# Mutations of a minibinder against an Acinetobacter HTH luxR-type domain-containing protein

The site on this Acinetobacter HTH luxR-type domain-containing protein is largely helical and mixes aliphatic and aromatic side chains with amides, acids and bases. A binder must cover the nonpolar groups without stranding the polar ones away from water. All structures and binding outcomes here come from computation rather than experiment.

Target sequence: MQPKTWNEFVDNFISALSRIIPLQSFFAYHLESAQSTPVFNSYYSKNIPRHSINHYVTQMCQYDPINAINSDTQRNSIVHLKNQDIPESYQDFLKQNQVIDNIELFFKSNRKSCLGISLIRSENESAFSAQEIQIIRSCFDLAQFNAQDYLTTEPEKQTSNDITKLLTRSERQVLQHILTGKKNQEIADDLYVSLATVKTHIYHIFQKTMVKSKRELILKVLNHK

Starting binder, with 63 residues and two helices: MKSESKSKELLALIIALAAFAFEQLLYMKKNGSSEEKIKKYLAFVVEKLPKLIEEYNEAKKKS

Modelled complex:
Amino acid sequence: MQPKTWNEFVDNFISALSRIIPLQSFFAYHLESAQSTPVFNSYYSKNIPRHSINHYVTQMCQYDPINAINSDTQRNSIVHLKNQDIPESYQDFLKQNQVIDNIELFFKSNRKSCLGISLIRSENESAFSAQEIQIIRSCFDLAQFNAQDYLTTEPEKQTSNDITKLLTRSERQVLQHILTGKKNQEIADDLYVSLATVKTHIYHIFQKTMVKSKRELILKVLNHK
Amino acid sequence: MKSESKSKELLALIIALAAFAFEQLLYMKKNGSSEEKIKKYLAFVVEKLPKLIEEYNEAKKKS
């Protein structure tokens, strides 16, 4: 028997649940929060545009009231968006991405890390009903048996082809701006830092991603998902 | 309008949970889980399922 990976667990869970309730989109993640700034070590999604994921991971996740960064995952294993106060900037993000509802599931959580899944409903769907929430909660509880197998799996060094996993938060912010086509001065203005600081971040990005130019960087990031 | 009856909601929940558990079992067999692990899974489901149904029924009594 090959060791199971988190992504394989996610695929199985989503496949089984999708036979029971409509599920078009999800975002599954491994969040590491041992440092002062939580970091997404890896993530896996379906039917979500890549630019939306990048915007979320680099900037907007801190405003998401129900993800593993902002939730008390030690006391709550399931958190539903509709029951929360949503910051205005995050409301705008949700509208831009046509998201009307989501539920966070925290399969494994401690003070240093969380394995979670966000189940997402879009504008062409309905918000999660009370019955659907009960089904999700019960299926989550049943799925815990197989979640134990992941806990015994050897850590994977390369869980994805995401070349940004070695970048700092500041470097990711700069990368996101590069991907949207902004010039270095515009990046400096948007991030409230000097042009020299932006250039230093770009130099470090180039070293960490093994590229020699912005063009190479853009191609490498886009070709890897 | 509200759900037609609580017995219909309970039946739907039981069917959904049974279907989910069955899909998990099929996945475990497809991926070569040992007979002992499959037996442990079935024991887990047998223990958990009645508790989930009871929690649902208790929630209804509060309304």
């Amino acid at each position: 028997m090959q060791p199971k990976t988190w992504n394989e667990f996610v695929d199985n869970f989503i496949s089984a649940l999708s036979r029971i309730i409509p599920l078009q989109s999800f975002f599954a993640y491994h969040l590491e929060s041992a440092q002062s700034t939580p970091v997404f070590n890896s993530y896996y999604s379906k039917n979500i545009p890549r630019h939306s994921i990048n915007h979320y991971v680099t900037q907007m996740c801190q405003y998401d009231p129900i993800n593993a960064i902002n939730s008390d995952t030690q006391r709550n294993s399931i958190v539903h968006l509709k029951n929360q106060d949503i910051p205005e900037s995050y409301q705008d993000f949700l509208k831009q991405n046509q998201v009307i509802d989501n539920i966070e599931l925290f399969f494994k959580s401690n003070r240093k890390s969380c394995l979670g899944i966000s189940l997402i409903r879009s504008e062409n769907e309905s918000a999660f009903s009370a019955q659907e929430i009960q089904i999700i909660r019960s299926c989550f509880d049943l799925a815990q048996f197989n979640a134990q197998d992941y806990l015994t799996t050897e850590p994977e060094k390369q869980t994805s082809n995401d070349i940004t996993k070695l970048l700092t938060r500041s470097e990711r912010q700069v990368l996101q701006h590069i991907l949207t086509g902004k010039k270095n001065q515009e990046i400096a203005d948007d991030l409230y830092v000097s042009l020299a600081t932006v250039k230093t971040h770009i130099y470090h990005i180039f070293q960490k991603t093994m590229v020699k130019s912005k063009r190479e960087l853009i191609l490498k990031v886009l070709n890897h998902k | 309008m509200k759900s037609e009856s609580k017995s219909k909601e309970l039946l739907a929940l039981i069917i959904a949970l049974a279907a989910f558990a069955f899909e998990q079992l099929l996945y475990m067999k497809k991926n070569g889980s040992s007979e002992e692990k499959i037996k442990k899974y079935l024991a887990f489901v047998v223990e958990k399922l009645p508790k989930l149904i009871e929690e649902y029924n208790e929630a209804k009594k509060k309304s």

Each design mutates the best binder so far, called the template, and is compared with it. A new template is adopted only where stated.

## F20K and E23L

Assuming the binder acquires F20K and E23L, the complex is predicted to be far less stable, with no reliable pose. Both positions lie in helix 1, where F20 nestles among target F13, A16, L17, I20, C139, L142 and A143, and E23 pairs with target R19. Putting a charge in that nonpolar pocket and removing an ion pair are both plausible costs.

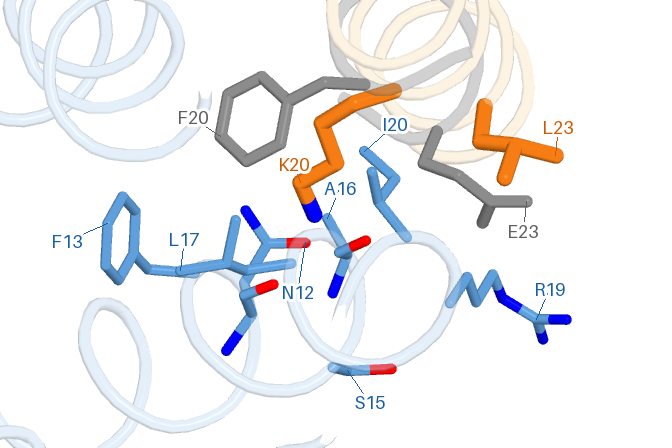
F20K and E23L laid onto the earlier pose near target F13, A16, R19 and I20, with old side chains gray, new ones orange and target residues blue. In every panel, a dashed line is a polar contact in that particular model; a bond that most other predictions lack is treated as absent in the text.

## S33E, L52K and Y56Q

The predicted effect of S33E, L52K and Y56Q on binding is about neutral. In the loop, E33 gains a salt bridge to target K4. In helix 2, K52 gives up leucine's contact with target L142 but pairs with D141, while Q56 replaces packing against target Q134 with a hydrogen bond. The polar gains may offset the lost packing.

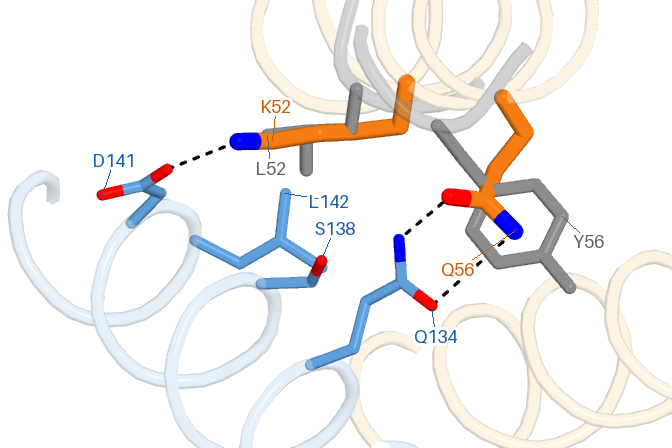
L52K and Y56Q beside target Q134, S138, D141 and L142.

## F20L and M28L

The modelled affinity conferred by F20L and M28L trails the template's. L20 stays in the pocket but no longer reaches target L17 or I20, and binder E23 loses its salt bridge. L28 settles against target N146, which methionine only grazed. Leucine probably underfills the pocket, although its effect is not isolated.

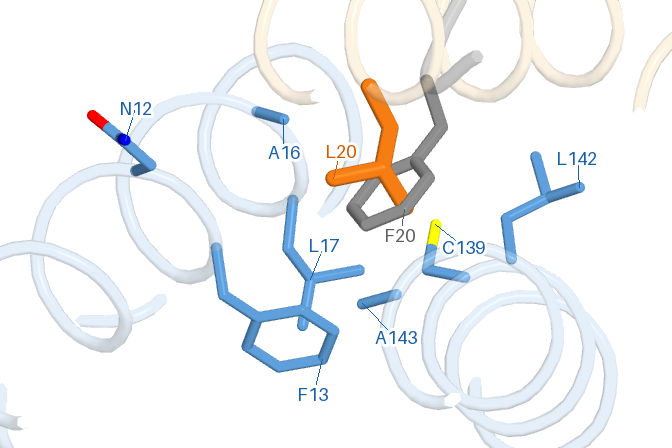
F20L among target F13, A16, L17, C139, L142 and A143.

## A16G, E23D and F44Q

The A16G, E23D and F44Q variant is expected to bind far less tightly, and its placement is uncertain. Glycine removes the methyl group touching target I20 and I135 and may loosen helix 1. Aspartate shortens the reach toward target R19, and glutamine replaces a helix 2 ring that rests on target L142 and F145.

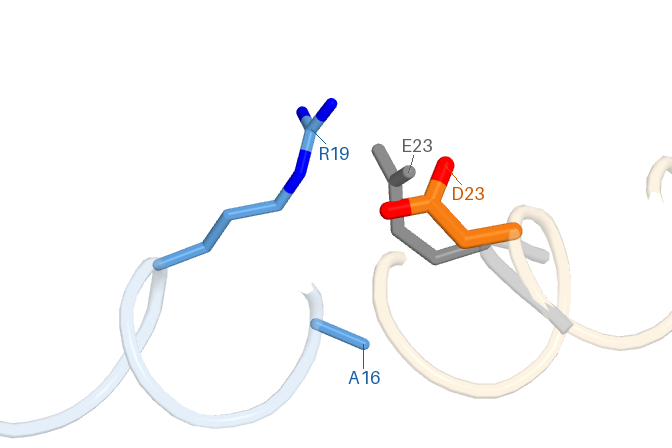
E23D near target A16 and R19.

## L13G, S33L and Y41L

With L13G, S33L and Y41L, predicted binding falls sharply, and no dependable pose emerges. In the template, L13 of helix 1 lies against target Q134 and I135, Y41 of helix 2 meets target F145, and S33 has no steady partner. Lost packing or a glycine-weakened helix could be responsible.

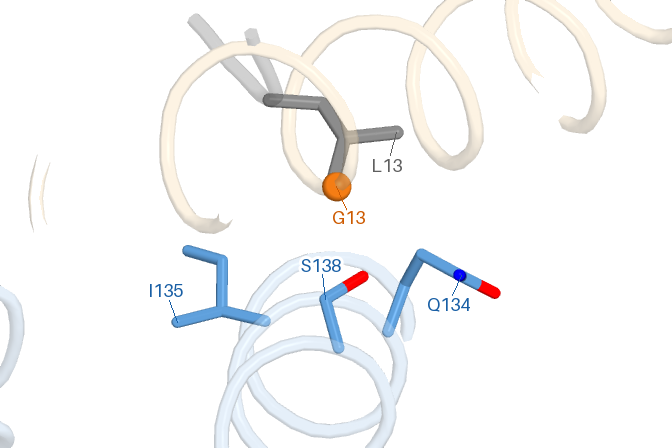
L13G beside target Q134, I135 and S138.

## L17I and K48I

If the binder takes on L17I and K48I, the modelled complex becomes less stable. In helix 1, I17 keeps leucine's contact with target S138 but loses L142. In helix 2, I48 touches target L142 as lysine did. Isoleucine branches close to the backbone, which may fit position 17 poorly despite its hydrophobicity.

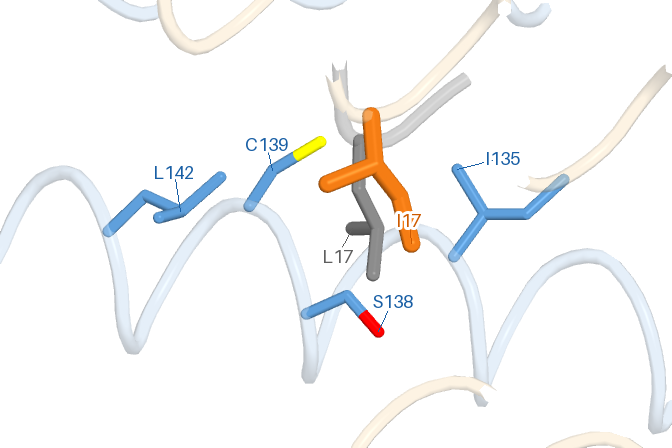
L17I near target I135, S138, C139 and L142.

## L17K, F20L and Y27H

The computed effect of L17K, F20L and Y27H is a large reduction in binding, without a trustworthy pose. Along helix 1, the mutations introduce charge where leucine met target S138 and L142, shrink the pocket residue, and alter the ring facing target N12. Their costs cannot be separated.

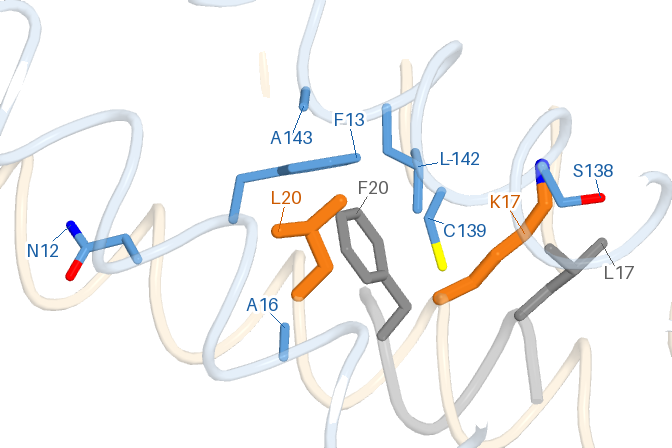
F20L and L17K near target F13, A16, S138, C139 and L142.

## L17M, Y41L and Y56N

The affinity predicted for L17M, Y41L and Y56N lies far below the template's, and the binder finds no clear placement. Methionine is more flexible than the leucine facing target S138 and L142, and the rings against target F145 and Q134 both disappear. Y41L recurs in a large loss, suggesting that this ring matters.

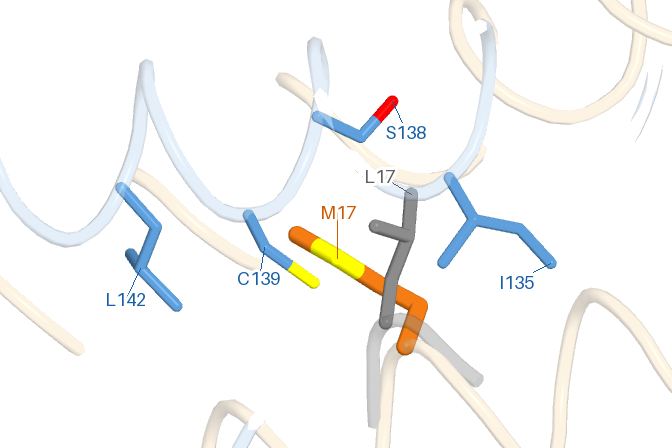
L17M near target I135, S138, C139 and L142.

## K8E, Y27F and K40R

The K8E, Y27F and K40R variant is predicted to bind less tightly. Position 8 stays off the interface, F27 still touches target N12, and R40 in helix 2 still touches target F145. Binder K48 loses target L142, but so small a change hardly explains the result.

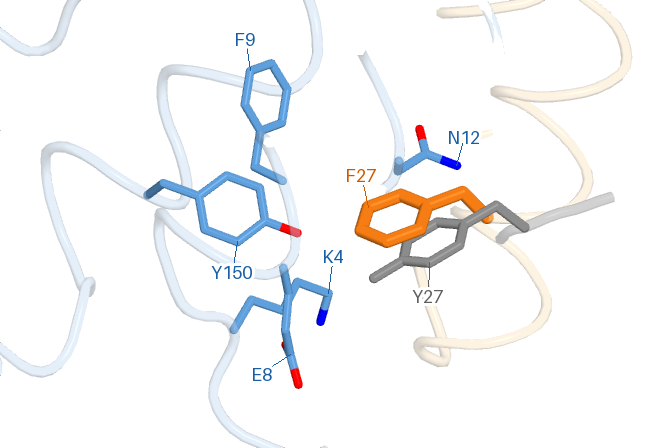
Y27F near target E8, F9, N12 and Y150.

## Y27F, K40W and F44M

After Y27F, K40W and F44M, modelled binding moves downward. F27 now reaches target E8, F9 and Y150 as well as N12. W40 and M44 retain their predecessors' partners, while binder K48 again loses target L142. The helix 2 replacements may fit less well, though the contacts leave this open.

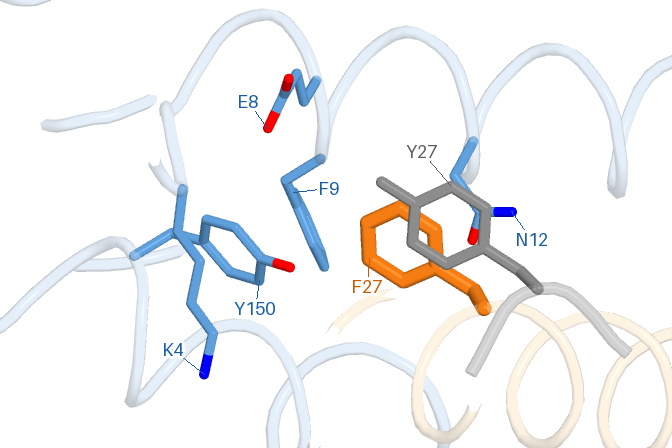
Y27F beside target K4, E8, F9, N12 and Y150.

## G32W, Y41I and L52Y

Should the binder acquire G32W, Y41I and L52Y, the complex is expected to be much less stable, with no credible pose. Tryptophan may strain the loop where glycine grazed target M1. Isoleucine removes the ring against target F145, and tyrosine may crowd leucine's place beside target S138, D141 and L142.

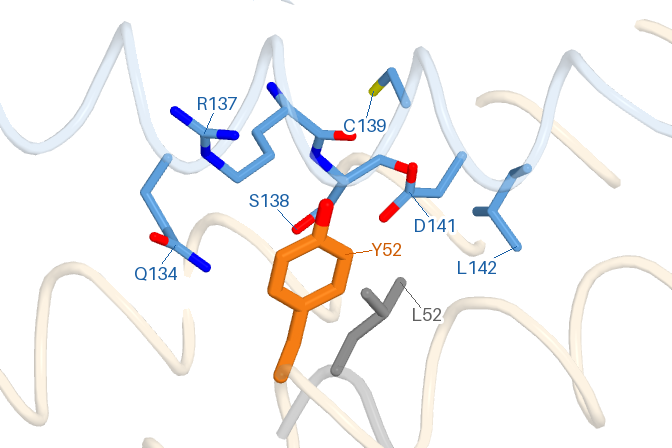
L52Y laid onto the earlier pose near target S138, D141 and L142.

## K37R and K48N

The predicted effect of K37R and K48N is an improvement, and this design becomes the template. In helix 2, R37 keeps the F145 contact and D149 salt bridge on the target, adds packing against D149, and escapes lysine's close approach to the like-charged target K4. N48 has no steady partner.

The pose shifts, so that binder Y41 hydrogen-bonds to the backbone of target L142, Q24 meets target A143, and N31 meets target K4. Binder K40 leaves target F145, and E23 keeps its salt bridge with less packing. The gain may come from this reseating, to which either mutation could contribute.

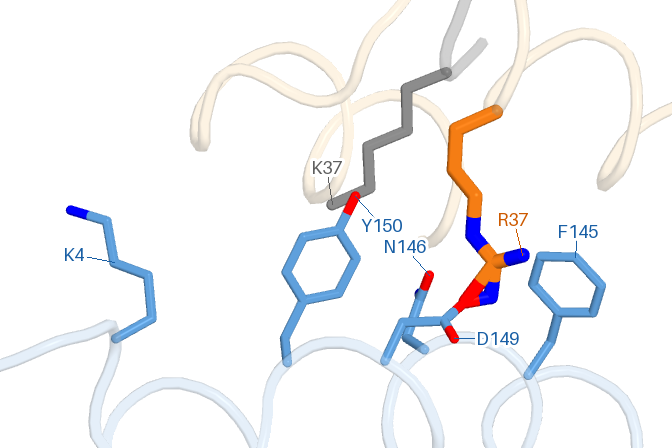
K37R near target K4, F145, N146 and D149.

## E9S and Y41F

The computed affinity conferred by E9S and Y41F falls far short of the new template's. Position 9 has no steady target contact either way. F41 retains target F145 but loses both packing and the backbone hydrogen bond at L142, and binder L52, Y56 and S63 also lose contacts. The missing hydroxyl is the likeliest cause.

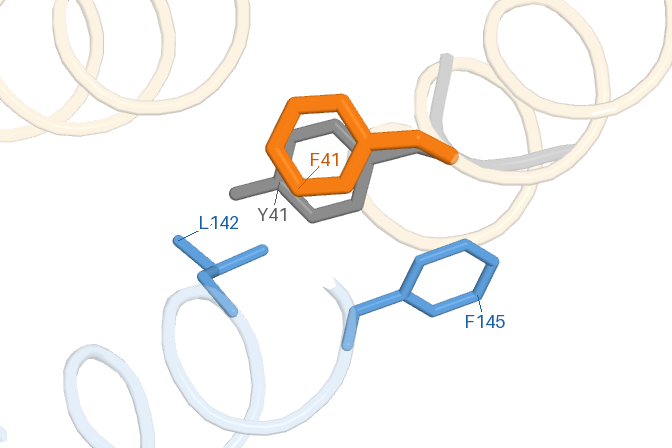
Y41F beside target L142 and F145, with the old binder laid onto the new pose.

## S33W, R37I and L52I

The S33W, R37I and L52I variant is modelled to bind far more weakly, and its pose is unresolved. Tryptophan displaces a serine that hydrogen-bonds to target Y150, and I37 cannot pair with target D149. I52 also reshapes the side chain facing target S138 and L142. The polar losses may outweigh any added hydrophobicity.

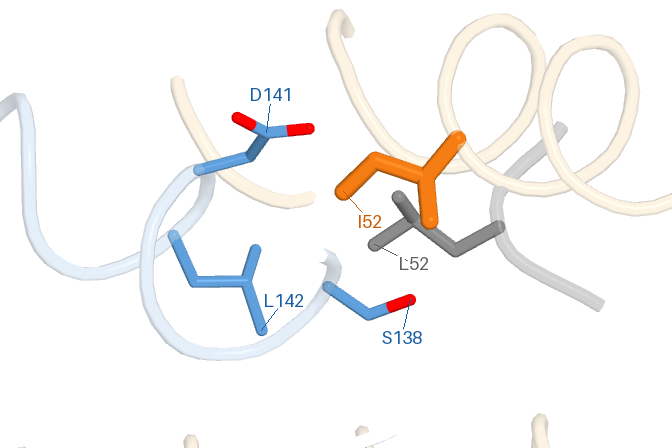
L52I near target S138, D141 and L142.

## I15Q and E23S

With I15Q and E23S, predicted binding drops steeply. Position 15 in helix 1 remains off the interface. Short, neutral S23 forfeits the salt bridge to target R19 and only brushes N12 and A16, while binder Y41 loses its backbone hydrogen bond. The ion pair may help hold the whole binder in register.

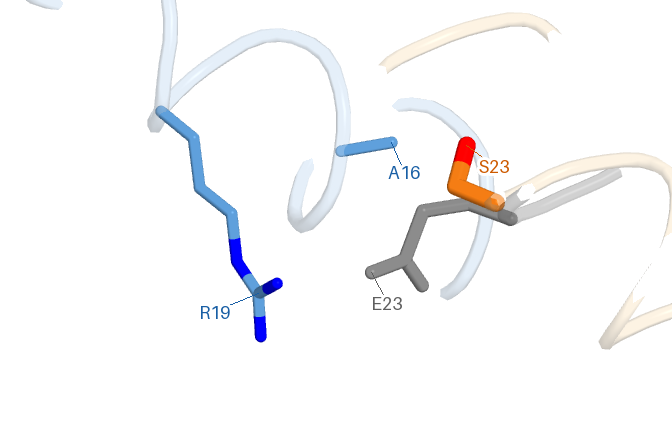
E23S near target A16 and R19.

## Y41V, L52F and E55S

Assuming the binder acquires Y41V, L52F and E55S, the computed complex is far less stable. V41 keeps target F145 but loses L142 and its hydrogen bond, F52 trades target L142 for D141, and position 55 still just grazes target Q134. Binder F20 and Q24 slip off target A143, and R37 leaves F145. New contacts from binder R37 and V45 apparently do not compensate.

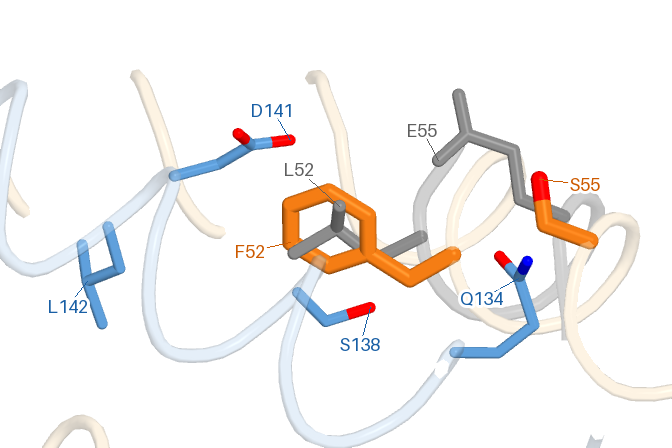
L52F and E55S near target Q134, S138, D141 and L142.

## A19Q, Y27F and N31S

The modelled effect of A19Q, Y27F and N31S is an improvement, and these helix 1 mutations enter the template. F27 adds target Y150 to tyrosine's contacts with E8, F9 and N12. S31 touches target K4 as asparagine did, Q19 has no steady partner, and binder L13 loses target I135. Broader aromatic packing may help, but Y27F also appears in designs predicted to be weaker, so it cannot take sole credit.

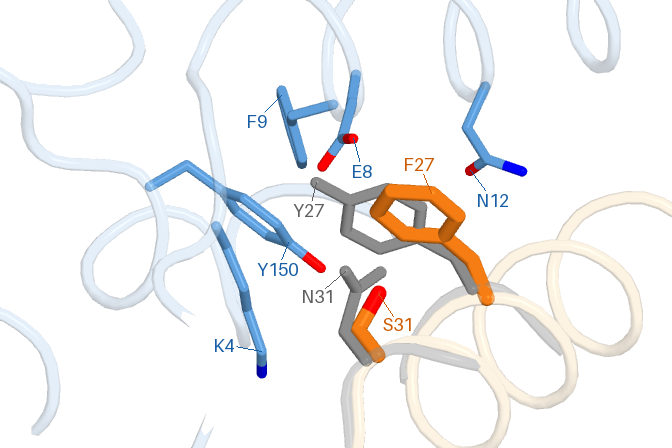
Y27F and N31S near target K4, E8, F9, N12 and Y150, with the old binder laid onto the new pose.

## L17A, K30E and Y41F

The expected affinity conferred by L17A, K30E and Y41F trails the template's by a wide margin. A17 loses target S138, and position 30 stays off the interface. F41 again loses its hold on target L142, and binder A21, Q24 and S31 lose contacts, although L13 and A16 gain some. This supports a role for the tyrosine hydroxyl, though the smaller residue at 17 may share the cost.

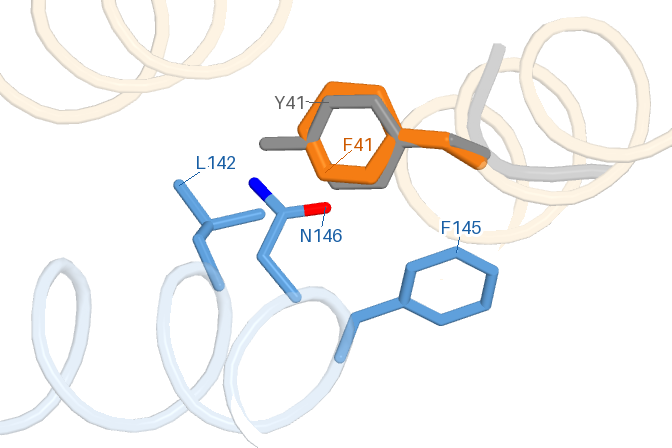
Y41F beside target L142, F145 and N146.

## The resulting binder

The best design carries A19Q, Y27F, N31S, K37R and K48N. It is predicted to bind far better than the starting binder, with a confidently modelled interface.

Final sequence: MKSESKSKELLALIIALAQFAFEQLLFMKKSGSSEERIKKYLAFVVENLPKLIEEYNEAKKKS

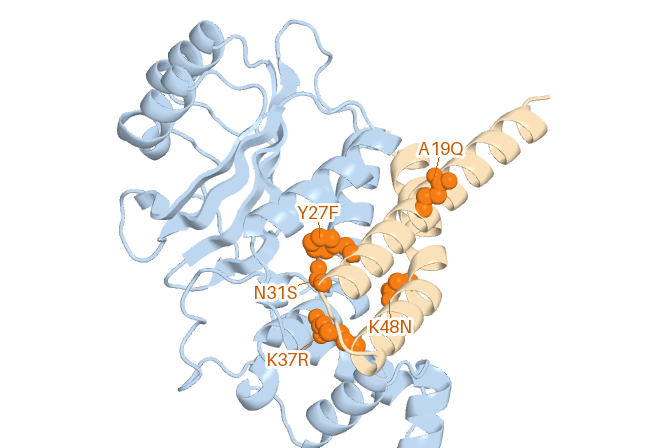
The whole final complex, with the target pale blue, the binder pale orange and side chains that differ from the start as orange spheres.

## What the target wants

The predictions favor a nonpolar core held by well-placed polar groups, although combined mutations make each preference an inference. On binder helix 1, they favor F20 filling the pocket between target F13, I20 and L142, with leucine at 17 against target S138 and glutamate at 23 reaching target R19. An aromatic ring at 27 covers target F9 and N12, with phenylalanine's benefit apparently depending on context.

On helix 2, they favor arginine at 37 opposite target D149 and tyrosine at 41, whose ring meets target F145 while its hydroxyl reaches the L142 backbone. F44 and L52 extend the packing and, in the final model, also touch target R215, which pairs with binder E55. Positions 52 and 56 tolerate polar residues in a design that gives them polar partners.

The predictions argue against shrinking or charging position 20, replacing binder L17 or Y41 even conservatively, shortening or neutralizing E23, and placing glycine in helix 1 or bulky hydrophobic residues in the loop.